Substitutions in a nanobody designed against phosphoglycolate phosphatase

The target is phosphoglycolate phosphatase from Alphaproteobacteria.

Target sequence: MPTTFPTPKLVIFDCDGVLVDSEVASNEVLVANLTRYGLQLTLAECMELFVGGTMKGVMAKARDMEADLPADWVADVYQEIYTRLKQGVPLVDGIPGLLAMLDTRGIPVCVASNGSEEKMRITLGPSGLWQRFHPNAIFSAHTLGVAKPEPGLFLAAASHFDVQARDCLVIEDSATGARAASRAGMRCLGYAPEGTGAKLLEQGAEVFGAMHQVPGLIGLSDAGA

Starting nanobody, numbered sequentially along the chain: QVQLQESGGGLVQPGGSLRLSCAASGFIINDNSMYWVRQAPEKGLEWVSVIIRNDGPAYYADSVKGRFTVSRDNAKNTLYLQMNSLKPEDAAQYYCAKYRIVYESSELDVRGQGTQVTVSS

Predicted structure:
């Protein structure tokens, strides 16, 4: 396949599922929480049932499956999740190498997330990536008041770096994020290490399975620069 | 109590102009990123523009870029959409909105009745 796309002038990373692998830890907390409220699921069942959804959607579906969830359950379960995430989560495979390559080539990078800056500090802090991105390369929906799937978060990031949307690359793992990138007029690489990435393809992302493939997809060599 | 009240719609000819207003009460408009969305018959809501909170910049859908300008007047707590060079495709019910963002969940908070824009010769 030809890989002669122009080199991006900015790479915008999603955080969860792209930089850090926070999903397993978060779903383990969710499984334990739902068990306390009368719904017992395996980790695999929980991830399959609730992937890509909102926590309000999880609450509604769990109630349909007869979990006895209190009115303020969404806030409570998030607090449990954040407490667990403070213990640390691993980086996604290949991220340190990709970031080093982009730094060597002088390509600016940033993070754009529907999560809060506090969540990103929690998940990125133990690895040292928080210091890498904070304060000038962190774009949170909570801070800016805009969220995926609308394009404003990605457009704000591009504007901050004085880069046109057509010169940005988004790396995402979700249909919601891919839709935001499409609406922003940005190329999107959709990270799908465990499947076909059908939902990402539907939103116009170019699907890939491993972070080490990214330099080739954007016209860079690993000549060690 | 959050309320949004859209006005300023009407009938215009192709190439004409309209200025829509969205009066906000129950919250400070500049504390929120504010959206214009529109809905044509038998279609879902279509994003038109956003203006970022705290005196932030504006962004536009490709279909309206260069023709529409969003602005706000903080003293009047009012959002505006200046629509120039109107096309038949712009005919729709227009709403202003803000997002409600709770953790990683978000909803577009459309509360007003909207204002109708009709473009015909």
């Amino acid at each position: 396949m030809p890989t002669t796309f122009p080199t991006p002038k900015l790479v915008i990373f999603d955080c969860d599922g792209v930089l850090v692998d926070s999903e397993v830890a978060s779903n383990e907390v969710l499984v334990a929480n739902l068990t306390r409220y009368g719904l017992q699921l395996t980790l695999a069942e929980c991830m399959e049932l609730f992937v890509g959804g909102t926590m309000k959607g999880v609450m509604a579906k769990a109630r349909d499956m007869e979990a006895d969830l209190p009115a303020d359950w969404v806030a409570d379960v998030y607090q449990e999740i954040y407490t667990r995430l403070k213990q640390g989560v691993p980086l996604v495979d290949g991220i340190p190498g990709l970031l080093a390559m982009l730094d060597t080539r002088g390509i600016p990078v940033c993070v754009a997330s529907n999560g809060s800056e506090e969540k990103m500090r929690i998940t990125l802090g133990p690895s040292g990536l928080w210091q890498r991105f904070h304060p000038n390369a962190i774009f949170s929906a909570h801070t800016l008041g805009v969220a995926k799937p609308e394009p404003g978060l990605f457009l704000a990031a591009a504007s901050h770096f004085d880069v046109q949307a057509r010169d940005c690359l988004v790396i995402e793992d979700s249909a919601t994020g891919a839709r935001a990138a499409s609406r922003a007029g940005m190329r999107c690489l959709g990270y799908a290490p465990e499947g076909t990435g059908a939902k990402l393809l539907e939103q116009g992302a170019e699907v890939f399975g491993a972070m080490h493939q990214v330099p080739g997809l954007i016209g860079l060599s690993d000549a060690g620069a | 109590q959050v309320q949004l009240q859209e006005s300023g719609g009407g009938l215009v000819q192709p190439g004409g102009s309209l200025r829509l207003s969205c009066a906000a009460s129950g919250f400070i408009i500049n504390d929120n990123s504010m959206y214009w969305v529109r809905q044509a018959p038998e279609k879902g809501l279509e994003w038109v523009s956003v203006i970022i909170r705290n005196d932030g910049p504006a962004y536009y859908a490709d279909s309206v870029k260069g023709r529409f300008t969003v602005s706000r007047d903080n003293a009047k707590n009012t959002l505006y959409l200046q629509m120039n060079s109107l096309k038949p495709e712009d005919a729709a019910q227009y709403y202003c909105a803000k997002y409600r963002i709770v953790y990683e969940s978000s909803e577009l908070d459309v509360r007003g009745q909207g204002t109708q824009v009709t473009v015909s010769s």

All structures and binding changes described here are computational predictions, not experimental observations.

Problem 1. The starting nanobody is the first parent. What does S33→I, in its CDR1, do to predicted binding?

Solution. The substitution is expected to reduce affinity, so the parent stays. S33 hydrogen-bonds to the backbone of target L144, and isoleucine has no hydroxyl to offer there. That may explain the loss, although the variant cannot be placed reliably on the target.

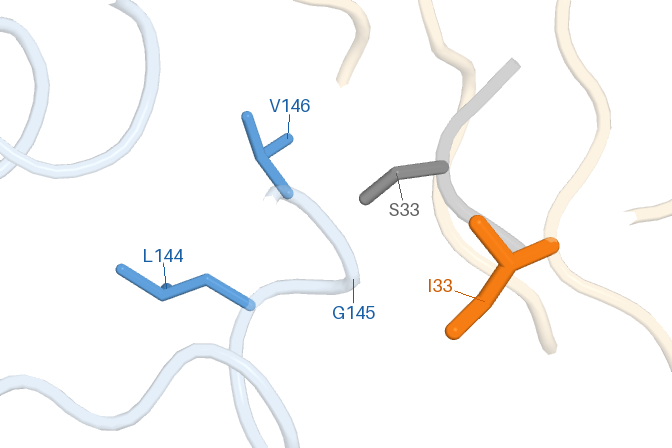
S33→I, with the old side chain in gray, the new one in orange and target L144, G145 and V146 in blue. The close-ups each come from a single predicted structure, whose polar contacts are dashed; the discussion ignores those that don't recur across predictions.

Problem 2. How does a polar replacement at the same position, S33→N, fare?

Solution. By the model, this variant is less likely to bind, and S33 remains. Its pose is also uncertain. Asparagine can form hydrogen bonds, so the two rounds suggest that small size matters beside the backbone of target L144.

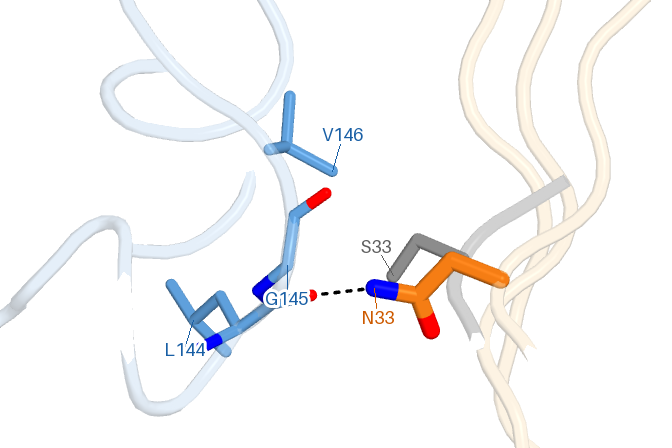
S33→N beside target L144, G145 and V146.

Problem 3. What follows from E104→W in the binder's CDR3?

Solution. Reduced affinity is expected, and the substitution is dropped. E104 lies near the like-charged target D16, but it also rests against target G115 and forms a salt bridge with K119. Tryptophan removes the charge and adds a bulky ring. Either could be costly, and there is no dependable pose to distinguish them.

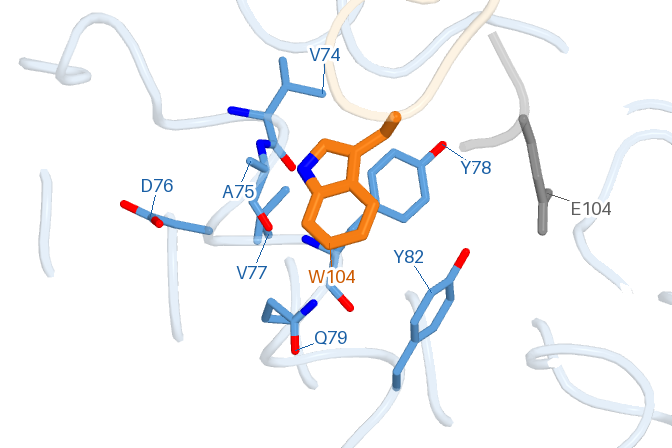
E104→W laid onto the parent's pose, with target residues including A75, Y78 and Y82.

Problem 4. Y103→G removes an aromatic side chain from CDR3. What is the effect?

Solution. It is expected to enhance affinity, and this variant becomes the parent. The tyrosine's contacts with target A75, Y78 and Y82 disappear, while the backbone hydrogen bond to target H142 survives. Elsewhere, binder R53 gains contact with target G145 and binder I101 with target A147, though binder E107 loses its salt bridge to target K56. Glycine's flexibility may let the loop settle more comfortably.

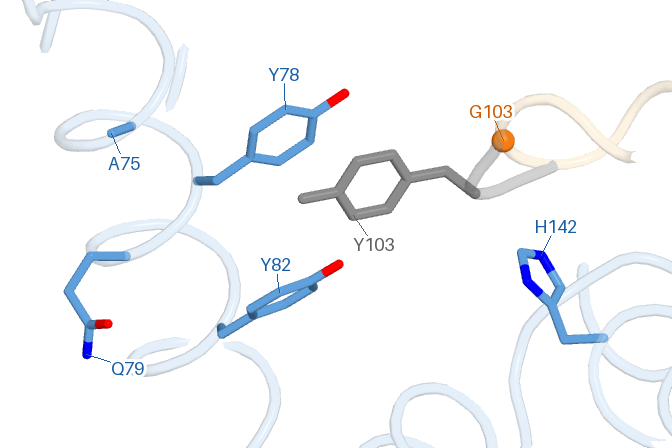
Y103→G with target A75, Y78, Q79, Y82 and H142.

Problem 5. What happens with S106→L, further along CDR3?

Solution. The model makes this design more likely to bind, so L106 is carried forward. Serine only grazes target A147, K148 and P149, whereas leucine sits against A147 and E150. The longer, nonpolar side chain probably fills space along this target loop.

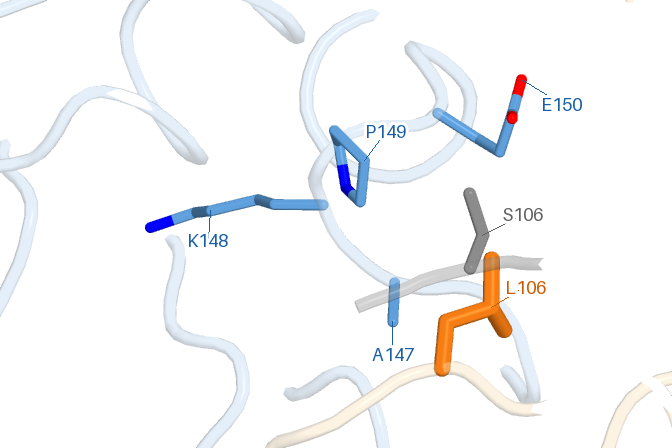
S106→L next to target A147, K148, P149 and E150.

Problem 6. The parent now carries G103 and L106. How does I101→Y in CDR3 compare?

Solution. It is expected to reduce affinity sharply and is set aside. I101 nestles against target A141, H142 and G145, where a helix gives way to a loop. The tyrosine variant has no trustworthy pose, so a poor fit for the larger ring is only an inference.

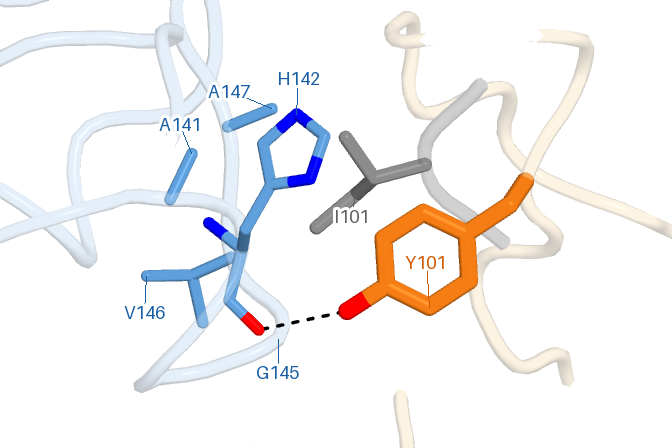
I101→Y among target A141, H142, G145, V146 and A147.

Problem 7. What does the CDR3 substitution S105→Y do?

Solution. Binding becomes less likely, by the model, and the parent is unchanged. S105 only brushes target T54, M55, K56 and Y78. Tyrosine lies against target G53 and T54 and hydrogen-bonds to the G53 backbone. These added contacts do not explain the decline.

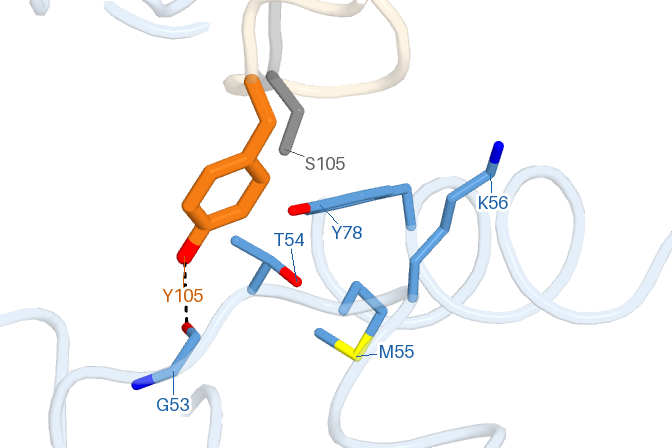
S105→Y with target G53, T54, M55, K56 and Y78.

Problem 8. I101→V shortens a binder side chain by one carbon. What results?

Solution. A large reduction in affinity is expected, so I101 stays. Valine still meets target A141 and H142 but no longer reaches G145. Together with the tyrosine round, this suggests a site closely matched to isoleucine's length and shape.

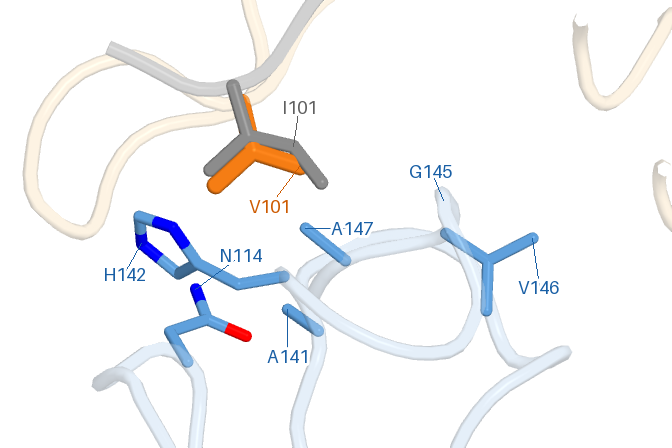
I101→V with target residues including A141, H142 and G145.

Problem 9. How does the binder respond to S105→D?

Solution. This substitution is expected to enhance affinity and joins the parent. Where serine made only glancing contact, aspartate fits against target T54, M55 and Y78, hydrogen-bonding to Y78 and to the backbone of M55 and K56. A short carboxylate suits the exposed backbone amides at the start of a helix, which may be its advantage over both serine and tyrosine. Binder S33 also gains a hydrogen bond to the target G145 backbone, and binder L106 reaches target P149.

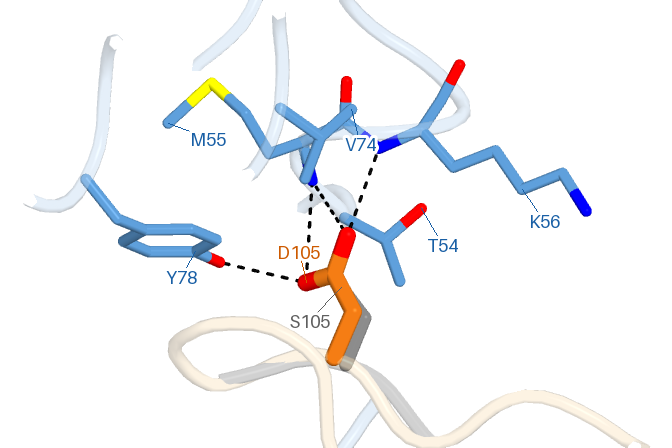
S105→D with target T54, M55, K56, V74 and Y78.

Problem 10. With G103, D105 and L106 in the parent, what does L106→F do?

Solution. The variant is far less likely to bind, by the model, and leucine is retained. L106 lies along target A147, P149 and E150. Phenylalanine keeps A147 but trades the others for target N114, A141 and H142. Binder I101 loses target A141, binder I52 loses target V146, and binder S33 loses its bond to target G145. The ring may crowd I101 and shift the interface. A new contact between binder Y99 and target A147, and a restored salt bridge from binder E107 to target K56, apparently do not compensate.

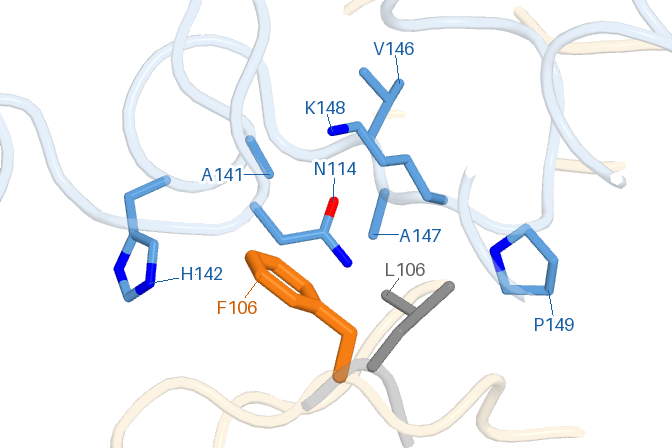
L106→F with target residues including N114, A141, H142, A147 and P149.

Problem 11. What is the effect of I52→V in the binder's CDR2?

Solution. It is expected to reduce affinity greatly and is not kept. Isoleucine presses against target V146, while valine only skims L144 and V146. The extra carbon seems necessary to close this hydrophobic contact.

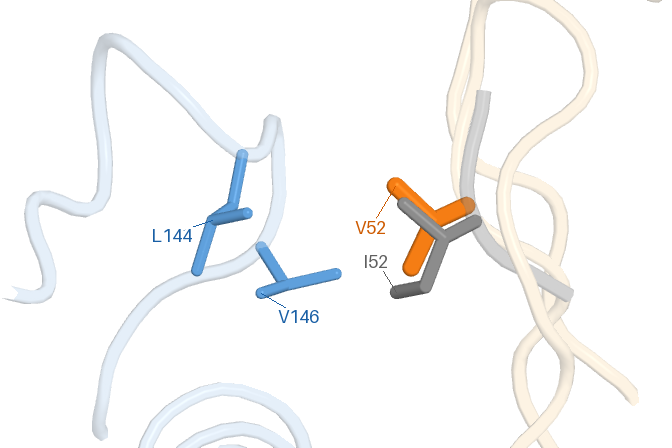
I52→V beside target L144 and V146.

Problem 12. E104→L replaces a CDR3 charge with a nonpolar side chain. How does it fare?

Solution. By the model, binding is much less likely, so E104 stays. In this parent, glutamate contacts target Y78, Y82, N114 and G115. It hydrogen-bonds to Y82, bonds through its own backbone to N114, and forms the salt bridge with target K119. Leucine keeps only the contacts with the Y78 and Y82 side of the site, without those bonds. Binder S33 and R53 also lose their hold on target G145, as does binder I101 on target A147. Glutamate's polar interactions appear to outweigh any repulsion from target D16.

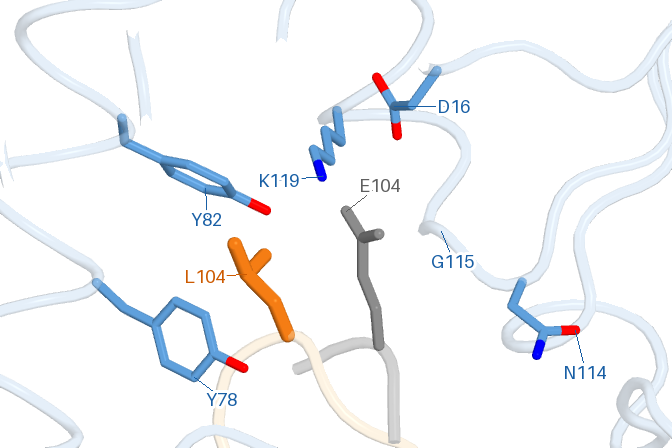
E104→L with target D16, Y78, Y82, N114, G115 and K119.

Problem 13. What about a small polar residue there, E104→S?

Solution. Much reduced affinity is again expected, and the parent stands. Serine keeps the contact and backbone hydrogen bond with target N114, but loses Y78, Y82, G115 and the K119 salt bridge. Binder S33 and R53 lose their interactions with target G145, and binder V102 parts from target A75. Tryptophan, leucine and serine all lack a carboxylate, which suggests that this position depends on glutamate's charge and reach.

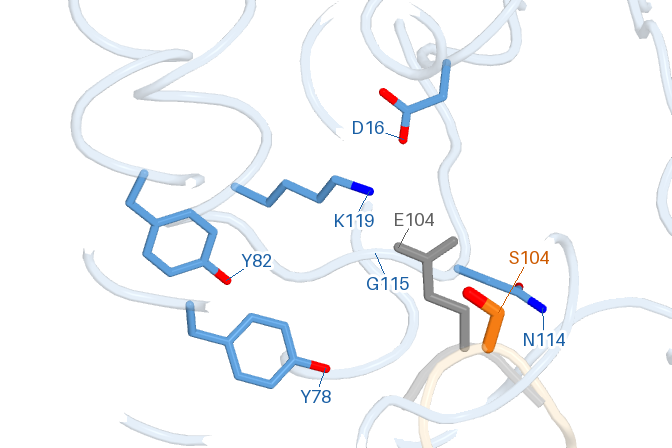
E104→S with target D16, Y78, Y82, N114, G115 and K119.

Problem 14. What does Y59→D in CDR2 do?

Solution. It leaves the nanobody far less likely to bind, by the model, and is discarded. Y59 covers L155, A156 and S159 on a target helix. A short, charged side chain is probably a poor match for this largely nonpolar patch, though the variant's own pose is unresolved.

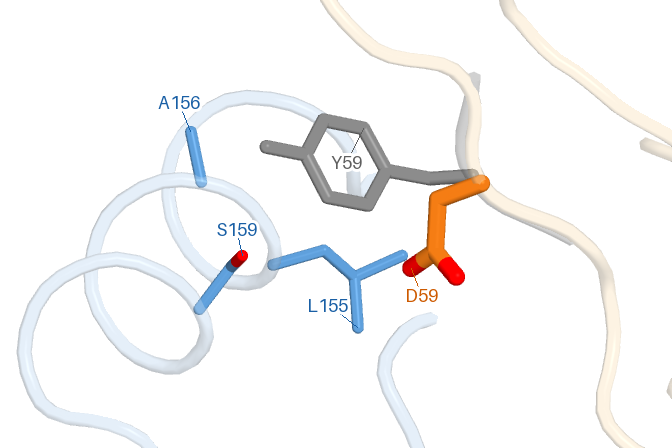
Y59→D laid onto the parent's pose, with target L155, A156 and S159.

The best design overall combines Y103→G, S105→D and S106→L. By the model, it is far more likely to bind than the starting nanobody, and its interface is predicted with moderate confidence.

Final sequence: QVQLQESGGGLVQPGGSLRLSCAASGFIINDNSMYWVRQAPEKGLEWVSVIIRNDGPAYYADSVKGRFTVSRDNAKNTLYLQMNSLKPEDAAQYYCAKYRIVGEDLELDVRGQGTQVTVSS

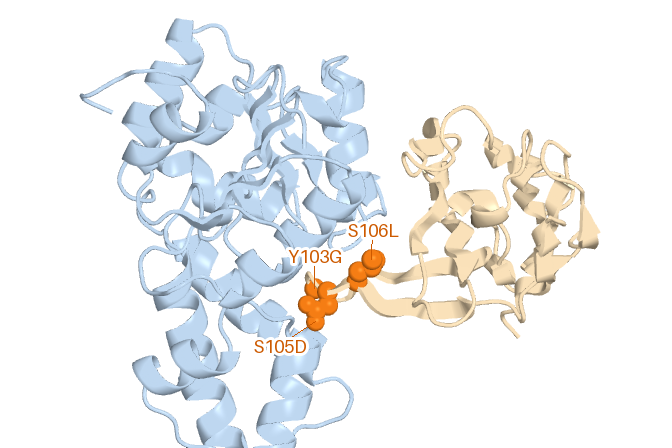
The final complex, with the target in pale blue, the binder in pale orange and the side chains that differ from the start as orange spheres.

Against this target, the predictions favor a CDR3 with glycine at 103 followed by two acidic residues. Binder E104 reaches target K119 and Y82, while binder D105 engages target Y78 and the backbone of M55 and K56. They also favor closely fitted aliphatic side chains along the target stretch from A141 to E150, supplied by binder I52, I101 and L106. A small hydroxyl at binder position 33 suits the backbone of target L144 and G145, and an aromatic ring at binder position 59 suits the helix around target L155. Binder Y35, W47 and R53 also line the modelled interface, but no round tests them.

The predictions disfavor shortening either binder isoleucine, placing aromatic rings at 101, 104, 105 or 106, enlarging S33, removing the charge at 104, and replacing Y59 with aspartate.